The target is Enhancer of rudimentary homolog.

Target sequence: ETLRVTGREFGAMSHTILLAQPTKRPECRTYAGYESVNEYMEGVCKMYEEHLKRMNPNSPSITYDISQLFDFIDDLADISCLVYRADTQTYQPHNKDWIKEKIYVLLHQQAQQAGK

Starting antibody Fv, numbered sequentially along each chain: VH: QVQLVQSGAEVKKPGSSVKVSCKASGGSFSDYGISWVRQAPGQGLEYLGWINGNLGTAKYNEKFKGRVTITADKSTSTAYMELSSLRSEDTAVYYCARRELVRAPDDSLKYWGQGTMVTVSS VL: DVVMTQSPLSLPVTLGQPASISCRSSQSLRLSDKLLFLYWFQQRPGQSPRRLIYKVSNRDSGVPDRFSGSGSGTDFTLKISRVEAEDVGVYYCMQSLYSLATFGQGTKLEIK

Predicted starting complex, target first:
Amino acid sequence: ETLRVTGREFGAMSHTILLAQPTKRPECRTYAGYESVNEYMEGVCKMYEEHLKRMNPNSPSITYDISQLFDFIDDLADISCLVYRADTQTYQPHNKDWIKEKIYVLLHQQAQQAGK
Amino acid sequence: QVQLVQSGAEVKKPGSSVKVSCKASGGSFSDYGISWVRQAPGQGLEYLGWINGNLGTAKYNEKFKGRVTITADKSTSTAYMELSSLRSEDTAVYYCARRELVRAPDDSLKYWGQGTMVTVSS
Amino acid sequence: DVVMTQSPLSLPVTLGQPASISCRSSQSLRLSDKLLFLYWFQQRPGQSPRRLIYKVSNRDSGVPDRFSGSGSGTDFTLKISRVEAEDVGVYYCMQSLYSLATFGQGTKLEIK
Repeated sequence: ETLRVTGREFGAMSHTILLAQPTKRPECRTYAGYESVNEYMEGVCKMYEEHLKRMNPNSPSITYDISQLFDFIDDLADISCLVYRADTQTYQPHNKDWIKEKIYVLLHQQAQQAGK
Repeated sequence: QVQLVQSGAEVKKPGSSVKVSCKASGGSFSDYGISWVRQAPGQGLEYLGWINGNLGTAKYNEKFKGRVTITADKSTSTAYMELSSLRSEDTAVYYCARRELVRAPDDSLKYWGQGTMVTVSS
Repeated sequence: DVVMTQSPLSLPVTLGQPASISCRSSQSLRLSDKLLFLYWFQQRPGQSPRRLIYKVSNRDSGVPDRFSGSGSGTDFTLKISRVEAEDVGVYYCMQSLYSLATFGQGTKLEIK
């Protein structure tokens, strides 16, 4: 899968998505900031959903299995979540496995709340 | 009520192809996926691949090296599995099963079709 | 691919006695401490497979409570507390952490 994200770092934010690739061109990398881990995870889901909308323009709705999102994440050359630590004034990096877990938890919570 | 009804048994010659259908009812076809699983006589279950009924995208078991093609027709709520370049080892019962598509999925093969016997013999 | 290994492959059991089936995966099926993607299926003679248990220990509706699942990481167990004649068949574990699922070899349960 080829993913190209346009954009530049938007200043000092709490979290950053590092996206790279599918060719080895560094200019395809992008950064985005979010105010919380949940907002970061919603951002990753939205990025995938917009990708699906572009690939399926005639579909009135988009549904997917979470494993398809996980495959999308695995196909990225690079992705990480940098979480700001106020006590050390540094960013703590988290890998794609951590990101997948947090996304699953988020989507599961949203499904339970919607069922109420 | 969820129901998966498959096409009837087939007898094929080596080197030919077979296309098995799986008609789904109960709910919107665009809300779920269809998995394909086969079982050779006296053998275990082998996963072939699946298709997202909403997106029309499929994923395949590499063992079959492009011999399997899975498609879907939303207008008839029917999924298809086509296996080409048939060999005697492809003799098996072919099942379809429903895969839930949800934002926070319980990934489930809860509902299965009745199976389609495909016999490859010369 | 993730390899699922079941034991025993053949399980003769006296009616009313317990049965236990093991399943081991070649890779962890844990996404997090509470999220494990291991499933159990029953196939009675001449029938399509039937899902019994999803995500290690959750029984599907209509599955008798004599069936239970447990395990962690790579080692999983299906137990039947008292085997009944209707339990004859083949039992499969399946992993579904990735989009391409894989099954164990099956365990044939028979009444001796």

All structures and outcomes described here are a model's predictions, plausible but untested by experiment.

## Mutant 1: light-chain Ser32

Mutating light-chain serine 32 to phenylalanine is predicted to weaken binding relative to the starting design, our initial baseline. The small serine in CDR-L1 rests against target Glu101. A bulky aromatic ring may be a poor neighbour for that charged residue, but the mutant cannot be placed reliably on the target, so its contacts are unknown.

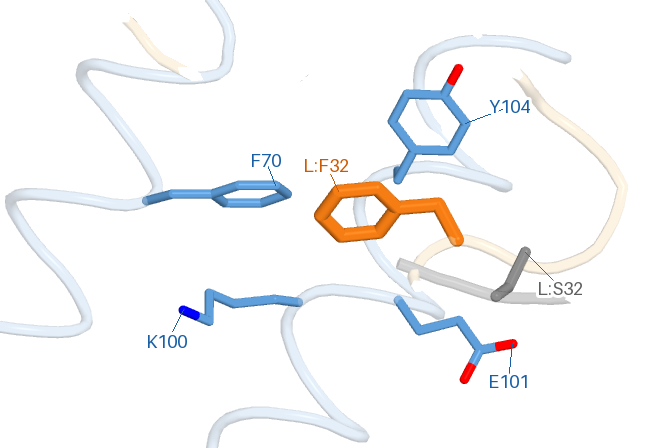
Light-chain serine 32 to phenylalanine, with the old side chain in gray, the new one in orange, and target Phe70, Lys100, Glu101 and Tyr104 in blue. Throughout, dashed lines are the polar contacts of just the one model drawn; the text counts only contacts that most of the models share.

## Mutant 2: light-chain Leu31 and Ser32

Changing light-chain leucine 31 to glycine and serine 32 to aspartate gives a mutant that scores below the baseline. Leu31 lies against target Phe70, Lys100, Glu101 and Tyr104, and glycine has no side chain to fill that space. Aspartate may also repel target Glu101. Either could account for the result, as the new binding geometry is uncertain.

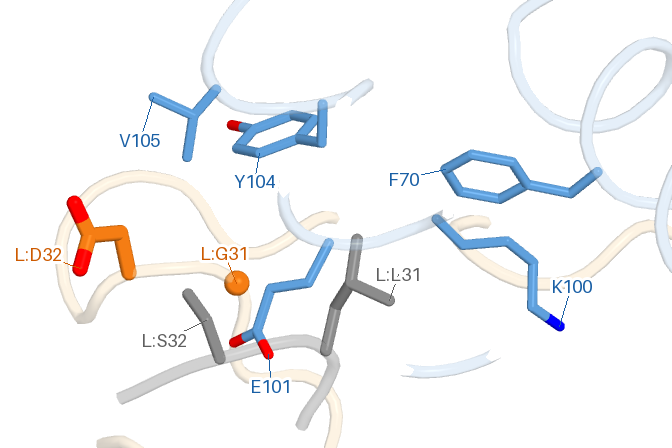
Light-chain leucine 31 to glycine and serine 32 to aspartate, near target Phe70, Lys100, Glu101, Tyr104 and Val105.

## Mutant 3: heavy-chain Pro105 and light-chain Leu31

With heavy-chain proline 105 to alanine and light-chain leucine 31 to glycine, the antibody is expected to be a weaker binder. Pro105, in CDR-H3, has no consistent contact with the target, and the mutant's position is unresolved. Losing the leucine's packing is a plausible cause shared with the previous mutant, although neither tests it alone.

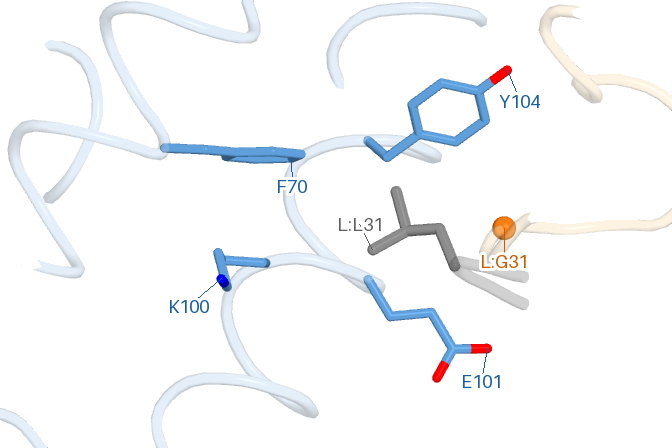
Light-chain leucine 31 to glycine, beside target Phe70, Lys100, Glu101 and Tyr104.

## Mutant 4: heavy-chain Asn52

Heavy-chain asparagine 52 to histidine scores below the baseline. This CDR-H2 asparagine hydrogen-bonds to target Gln68 and the backbone of target Thr63. Histidine can form hydrogen bonds too, but its larger ring may not suit the same geometry. The modelled complex is too uncertain to confirm this.

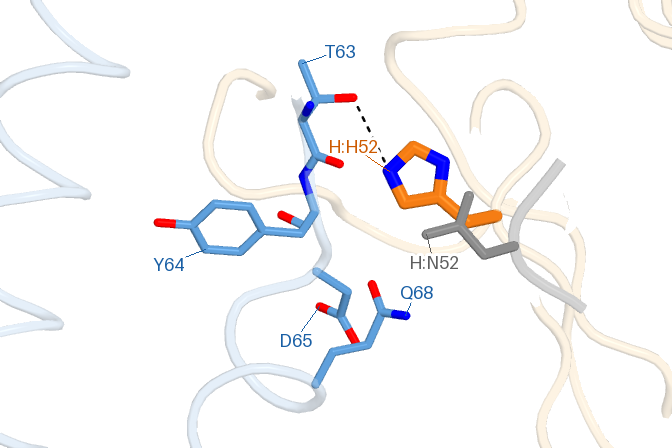
Heavy-chain asparagine 52 to histidine, with target Thr63, Tyr64, Asp65 and Gln68.

## Mutant 5: heavy-chain Asn52 again

Heavy-chain asparagine 52 to threonine is also predicted to weaken binding. There is no dependable picture of the new contacts, but threonine's shorter reach may fail to span target Thr63 and Gln68. Together with histidine, it suggests that this site depends on the amide's shape as well as its polarity.

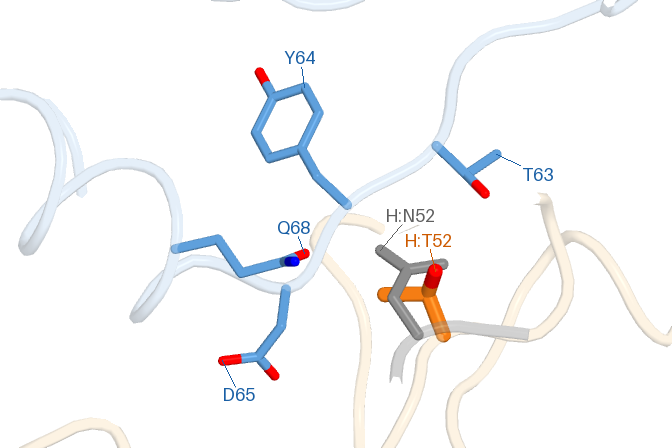
Heavy-chain asparagine 52 to threonine, with target Thr63, Tyr64, Asp65 and Gln68.

## Mutant 6: heavy-chain Ser30 and light-chain Ser32

Pairing heavy-chain serine 30 to threonine with light-chain serine 32 to phenylalanine is expected to give a weaker binder. Ser30, in CDR-H1, hydrogen-bonds to target Thr63 through its own backbone, which threonine could in principle also do. The mutant's contacts are unclear. Phenylalanine beside target Glu101 already scores poorly alone, so we learn little about the threonine.

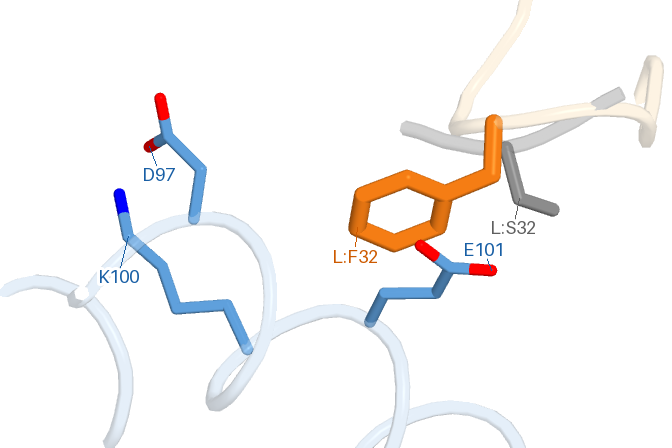
Light-chain serine 32 to phenylalanine, near target Asp97, Lys100 and Glu101.

## Mutant 7: light-chain Phe37 and Ser99

The combination of light-chain phenylalanine 37 to leucine and serine 99 to tyrosine scores below the starting design, which remains the baseline. Phe37 in CDR-L1 leans on target Tyr104, while Ser99 in CDR-L3 sits against target Ser67 and hydrogen-bonds to Asp71. Leucine gives up an aromatic face, and tyrosine may crowd the serine's site. Neither effect is isolated, and the mutant has no trustworthy placement.

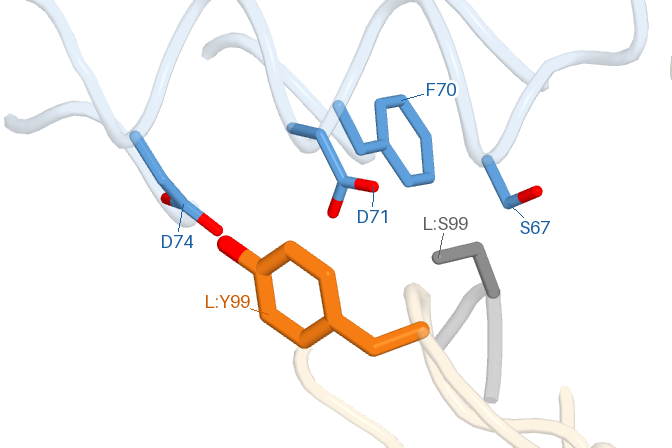
Light-chain serine 99 to tyrosine, overlaid on the baseline's pose, with target Ser67, Phe70, Asp71 and Asp74.

## Mutant 8: heavy-chain Val102

Heavy-chain valine 102 to arginine is predicted to strengthen binding, and this mutant becomes the baseline. A short hydrophobic side chain in CDR-H3 gives way to a long, positively charged one, yet both only graze target Tyr64, Asp65 and Ile66. The contacts therefore do not explain the gain, though attraction to Asp65 is possible.

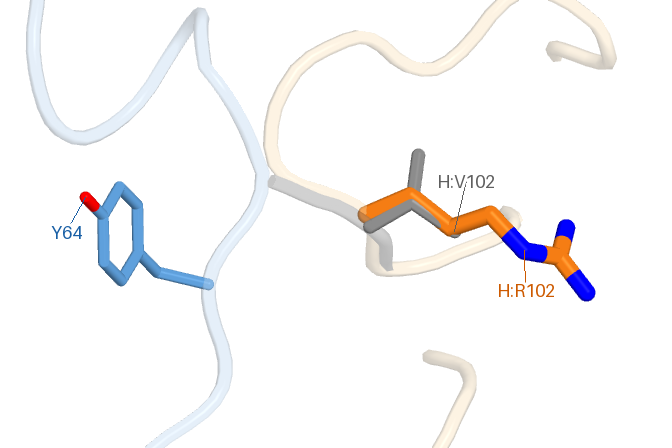
Heavy-chain valine 102 to arginine, beside target Tyr64.

## Mutant 9: light-chain Leu97

Light-chain leucine 97 to lysine scores about level with the baseline and is not kept. The CDR-L3 leucine touches target Phe70, whereas lysine finds no lasting partner. That hydrophobic contact may contribute little, or the added charge may offset its loss.

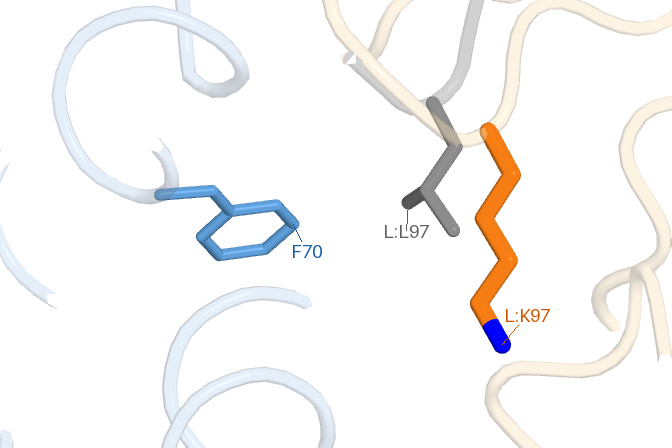
Light-chain leucine 97 to lysine, beside target Phe70.

## Mutant 10: light-chain Tyr98

Mutating light-chain tyrosine 98 to lysine is expected to make a stronger binder, and the mutation joins heavy-chain Arg102 in the baseline. The CDR-L3 tyrosine only skims target Ser67, Asp71 and Asp74, while lysine forms a salt bridge with Asp74. Turning a marginal contact into a charge pair probably explains the gain. Elsewhere, heavy-chain Arg102 acquires a backbone-to-backbone hydrogen bond with target Tyr64.

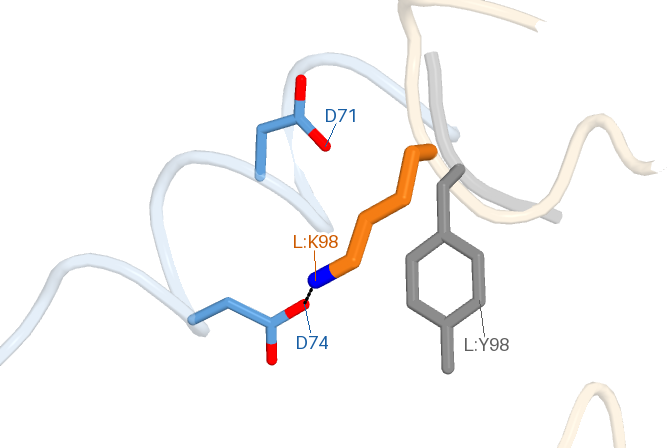
Light-chain tyrosine 98 to lysine, with target Asp71 and Asp74.

## Mutant 11: light-chain Phe37

Light-chain phenylalanine 37 to lysine is predicted to weaken binding. The ring's packing against target Tyr104 gives way to glancing contact with Ile66 and Tyr104. Light-chain Leu97 also loses touch with target Phe70, although heavy-chain Asn54 gains contact with target Ile62. This largely hydrophobic patch seems to suit an aromatic ring better than a flexible, charged chain.

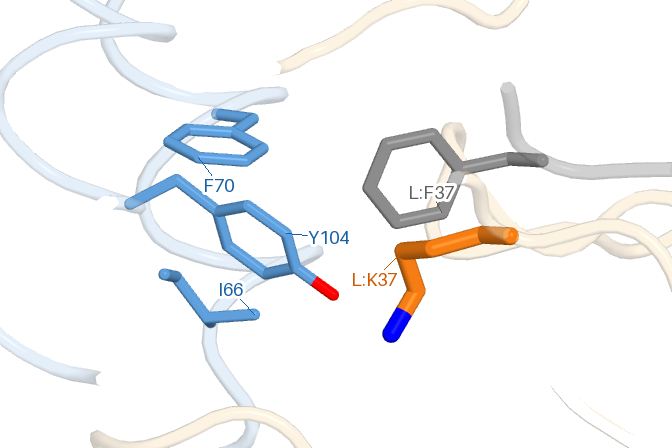
Light-chain phenylalanine 37 to lysine, with target Ile66, Phe70 and Tyr104.

## Mutant 12: heavy-chain Asn54

The mutant carrying heavy-chain asparagine 54 to glutamine scores below the baseline. In CDR-H2, Asn54 hydrogen-bonds to the side chains of target Ser61 and Thr63 and to the Thr63 backbone. Glutamine, one methylene longer, bonds only to their backbones while resting against Ile62 and Thr63. The lost side-chain bonds may outweigh the added packing, which includes heavy-chain Pro105 meeting target His108.

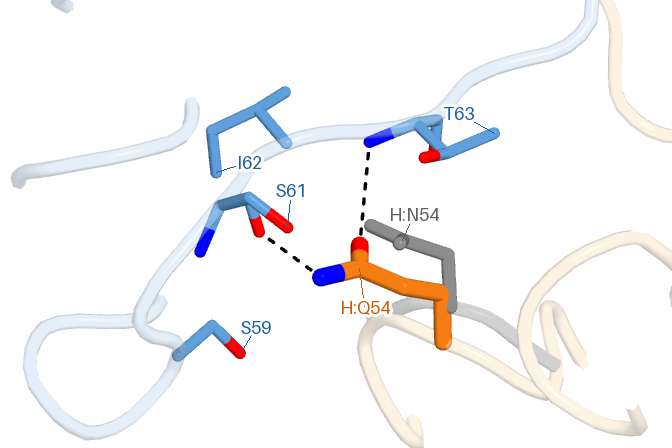
Heavy-chain asparagine 54 to glutamine, with target Ser59, Ser61, Ile62 and Thr63.

## Mutant 13: heavy-chain Leu101 and Ala104

Together, heavy-chain leucine 101 to asparagine and alanine 104 to glycine are predicted to strengthen binding, and both enter the baseline. Their own contacts do not explain why. Leu101 lies along target Thr63, Tyr64 and Asp65, whereas asparagine merely brushes the latter two. Ala104 has no regular partner, and glycine only just reaches target His108.

Elsewhere in the heavy chain, Arg102 settles against target Asp65, the Ser30 backbone regains a hydrogen bond to target Thr63, and Asn54 trades the backbone of target Thr63 for that of Ser61. The mutations may let CDR-H3 and its neighbours seat differently, but neither can be credited alone.

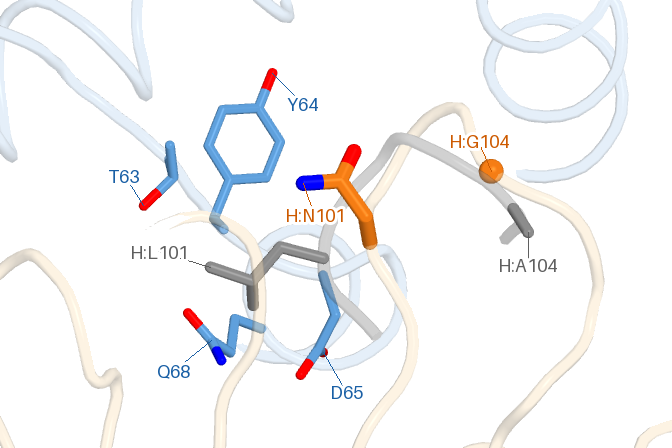
Heavy-chain leucine 101 to asparagine and alanine 104 to glycine, with target Thr63, Tyr64, Asp65 and Gln68.

## Mutant 14: light-chain Ser99

Light-chain serine 99 to glycine is expected to give a far weaker binder, so the baseline stands. Serine fits against target Ser67 and Gln68 and hydrogen-bonds to Asp71 through both backbone and side chain. Glycine holds none of these contacts, perhaps because it both removes the hydroxyl and loosens the loop.

Heavy-chain contacts shift too. Trp50, Asn52 and Asn54 gain interactions, but Asn54 loses a hydrogen bond to target Ser61, Leu55 its packing with target Asn56, and Arg102 its packing with target Asp65.

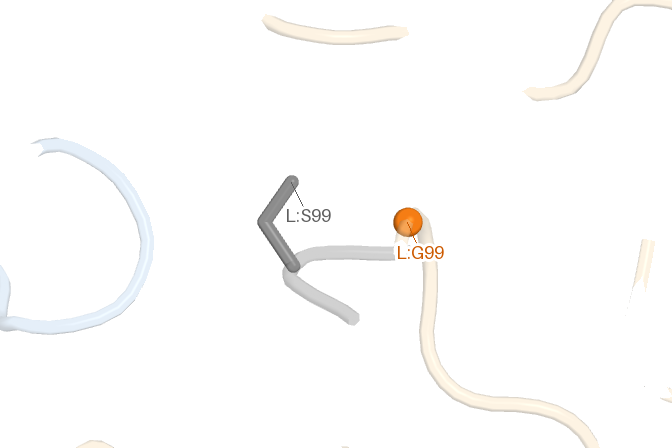
Light-chain serine 99 to glycine, with the baseline overlaid on the mutant's pose and no target residue near enough to draw.

## The resulting design

The best design is mutant 13, which scores far above the start. It carries heavy-chain leucine 101 to asparagine, valine 102 to arginine and alanine 104 to glycine, plus light-chain tyrosine 98 to lysine.

Final sequence: VH: QVQLVQSGAEVKKPGSSVKVSCKASGGSFSDYGISWVRQAPGQGLEYLGWINGNLGTAKYNEKFKGRVTITADKSTSTAYMELSSLRSEDTAVYYCARRENRRGPDDSLKYWGQGTMVTVSS VL: DVVMTQSPLSLPVTLGQPASISCRSSQSLRLSDKLLFLYWFQQRPGQSPRRLIYKVSNRDSGVPDRFSGSGSGTDFTLKISRVEAEDVGVYYCMQSLKSLATFGQGTKLEIK

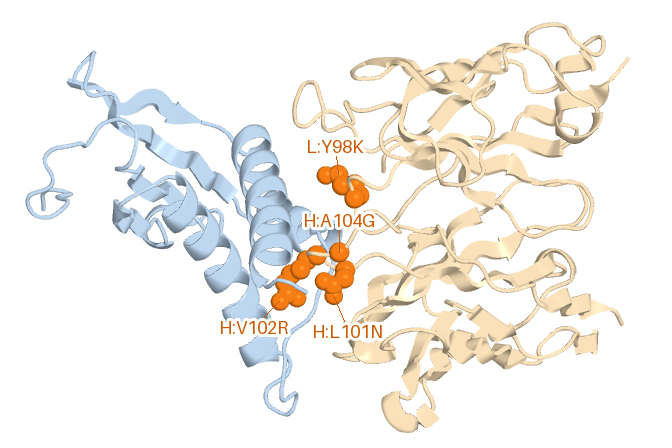
The final complex, with the target in pale blue, the binder in pale orange and the side chains that differ from the start as orange spheres.

## What this target wants

The predictions favor positive side chains that can reach the target's aspartates: heavy-chain Arg99 at Asp65, heavy-chain Lys59 at Asp71 and light-chain Lys98 at Asp74. In CDR-H3 they also favor Arg102, which ends up against target Tyr64, Asp65 and Leu107, with Asn101 and Gly104 as a pair.

Compact polar residues supply hydrogen bonds, notably light-chain Ser99 to target Asp71, and heavy-chain Asn52 and Asn54 around target Thr63. Hydrophobic light-chain Leu31 and Phe37 cover the region around target Phe70 and Tyr104.

The predictions argue most strongly against glycine at light-chain position 99. They also discourage reshaping either of those CDR-H2 asparagines, placing phenylalanine at light-chain position 32 or lysine at 37, and probably removing the side chain of light-chain Leu31.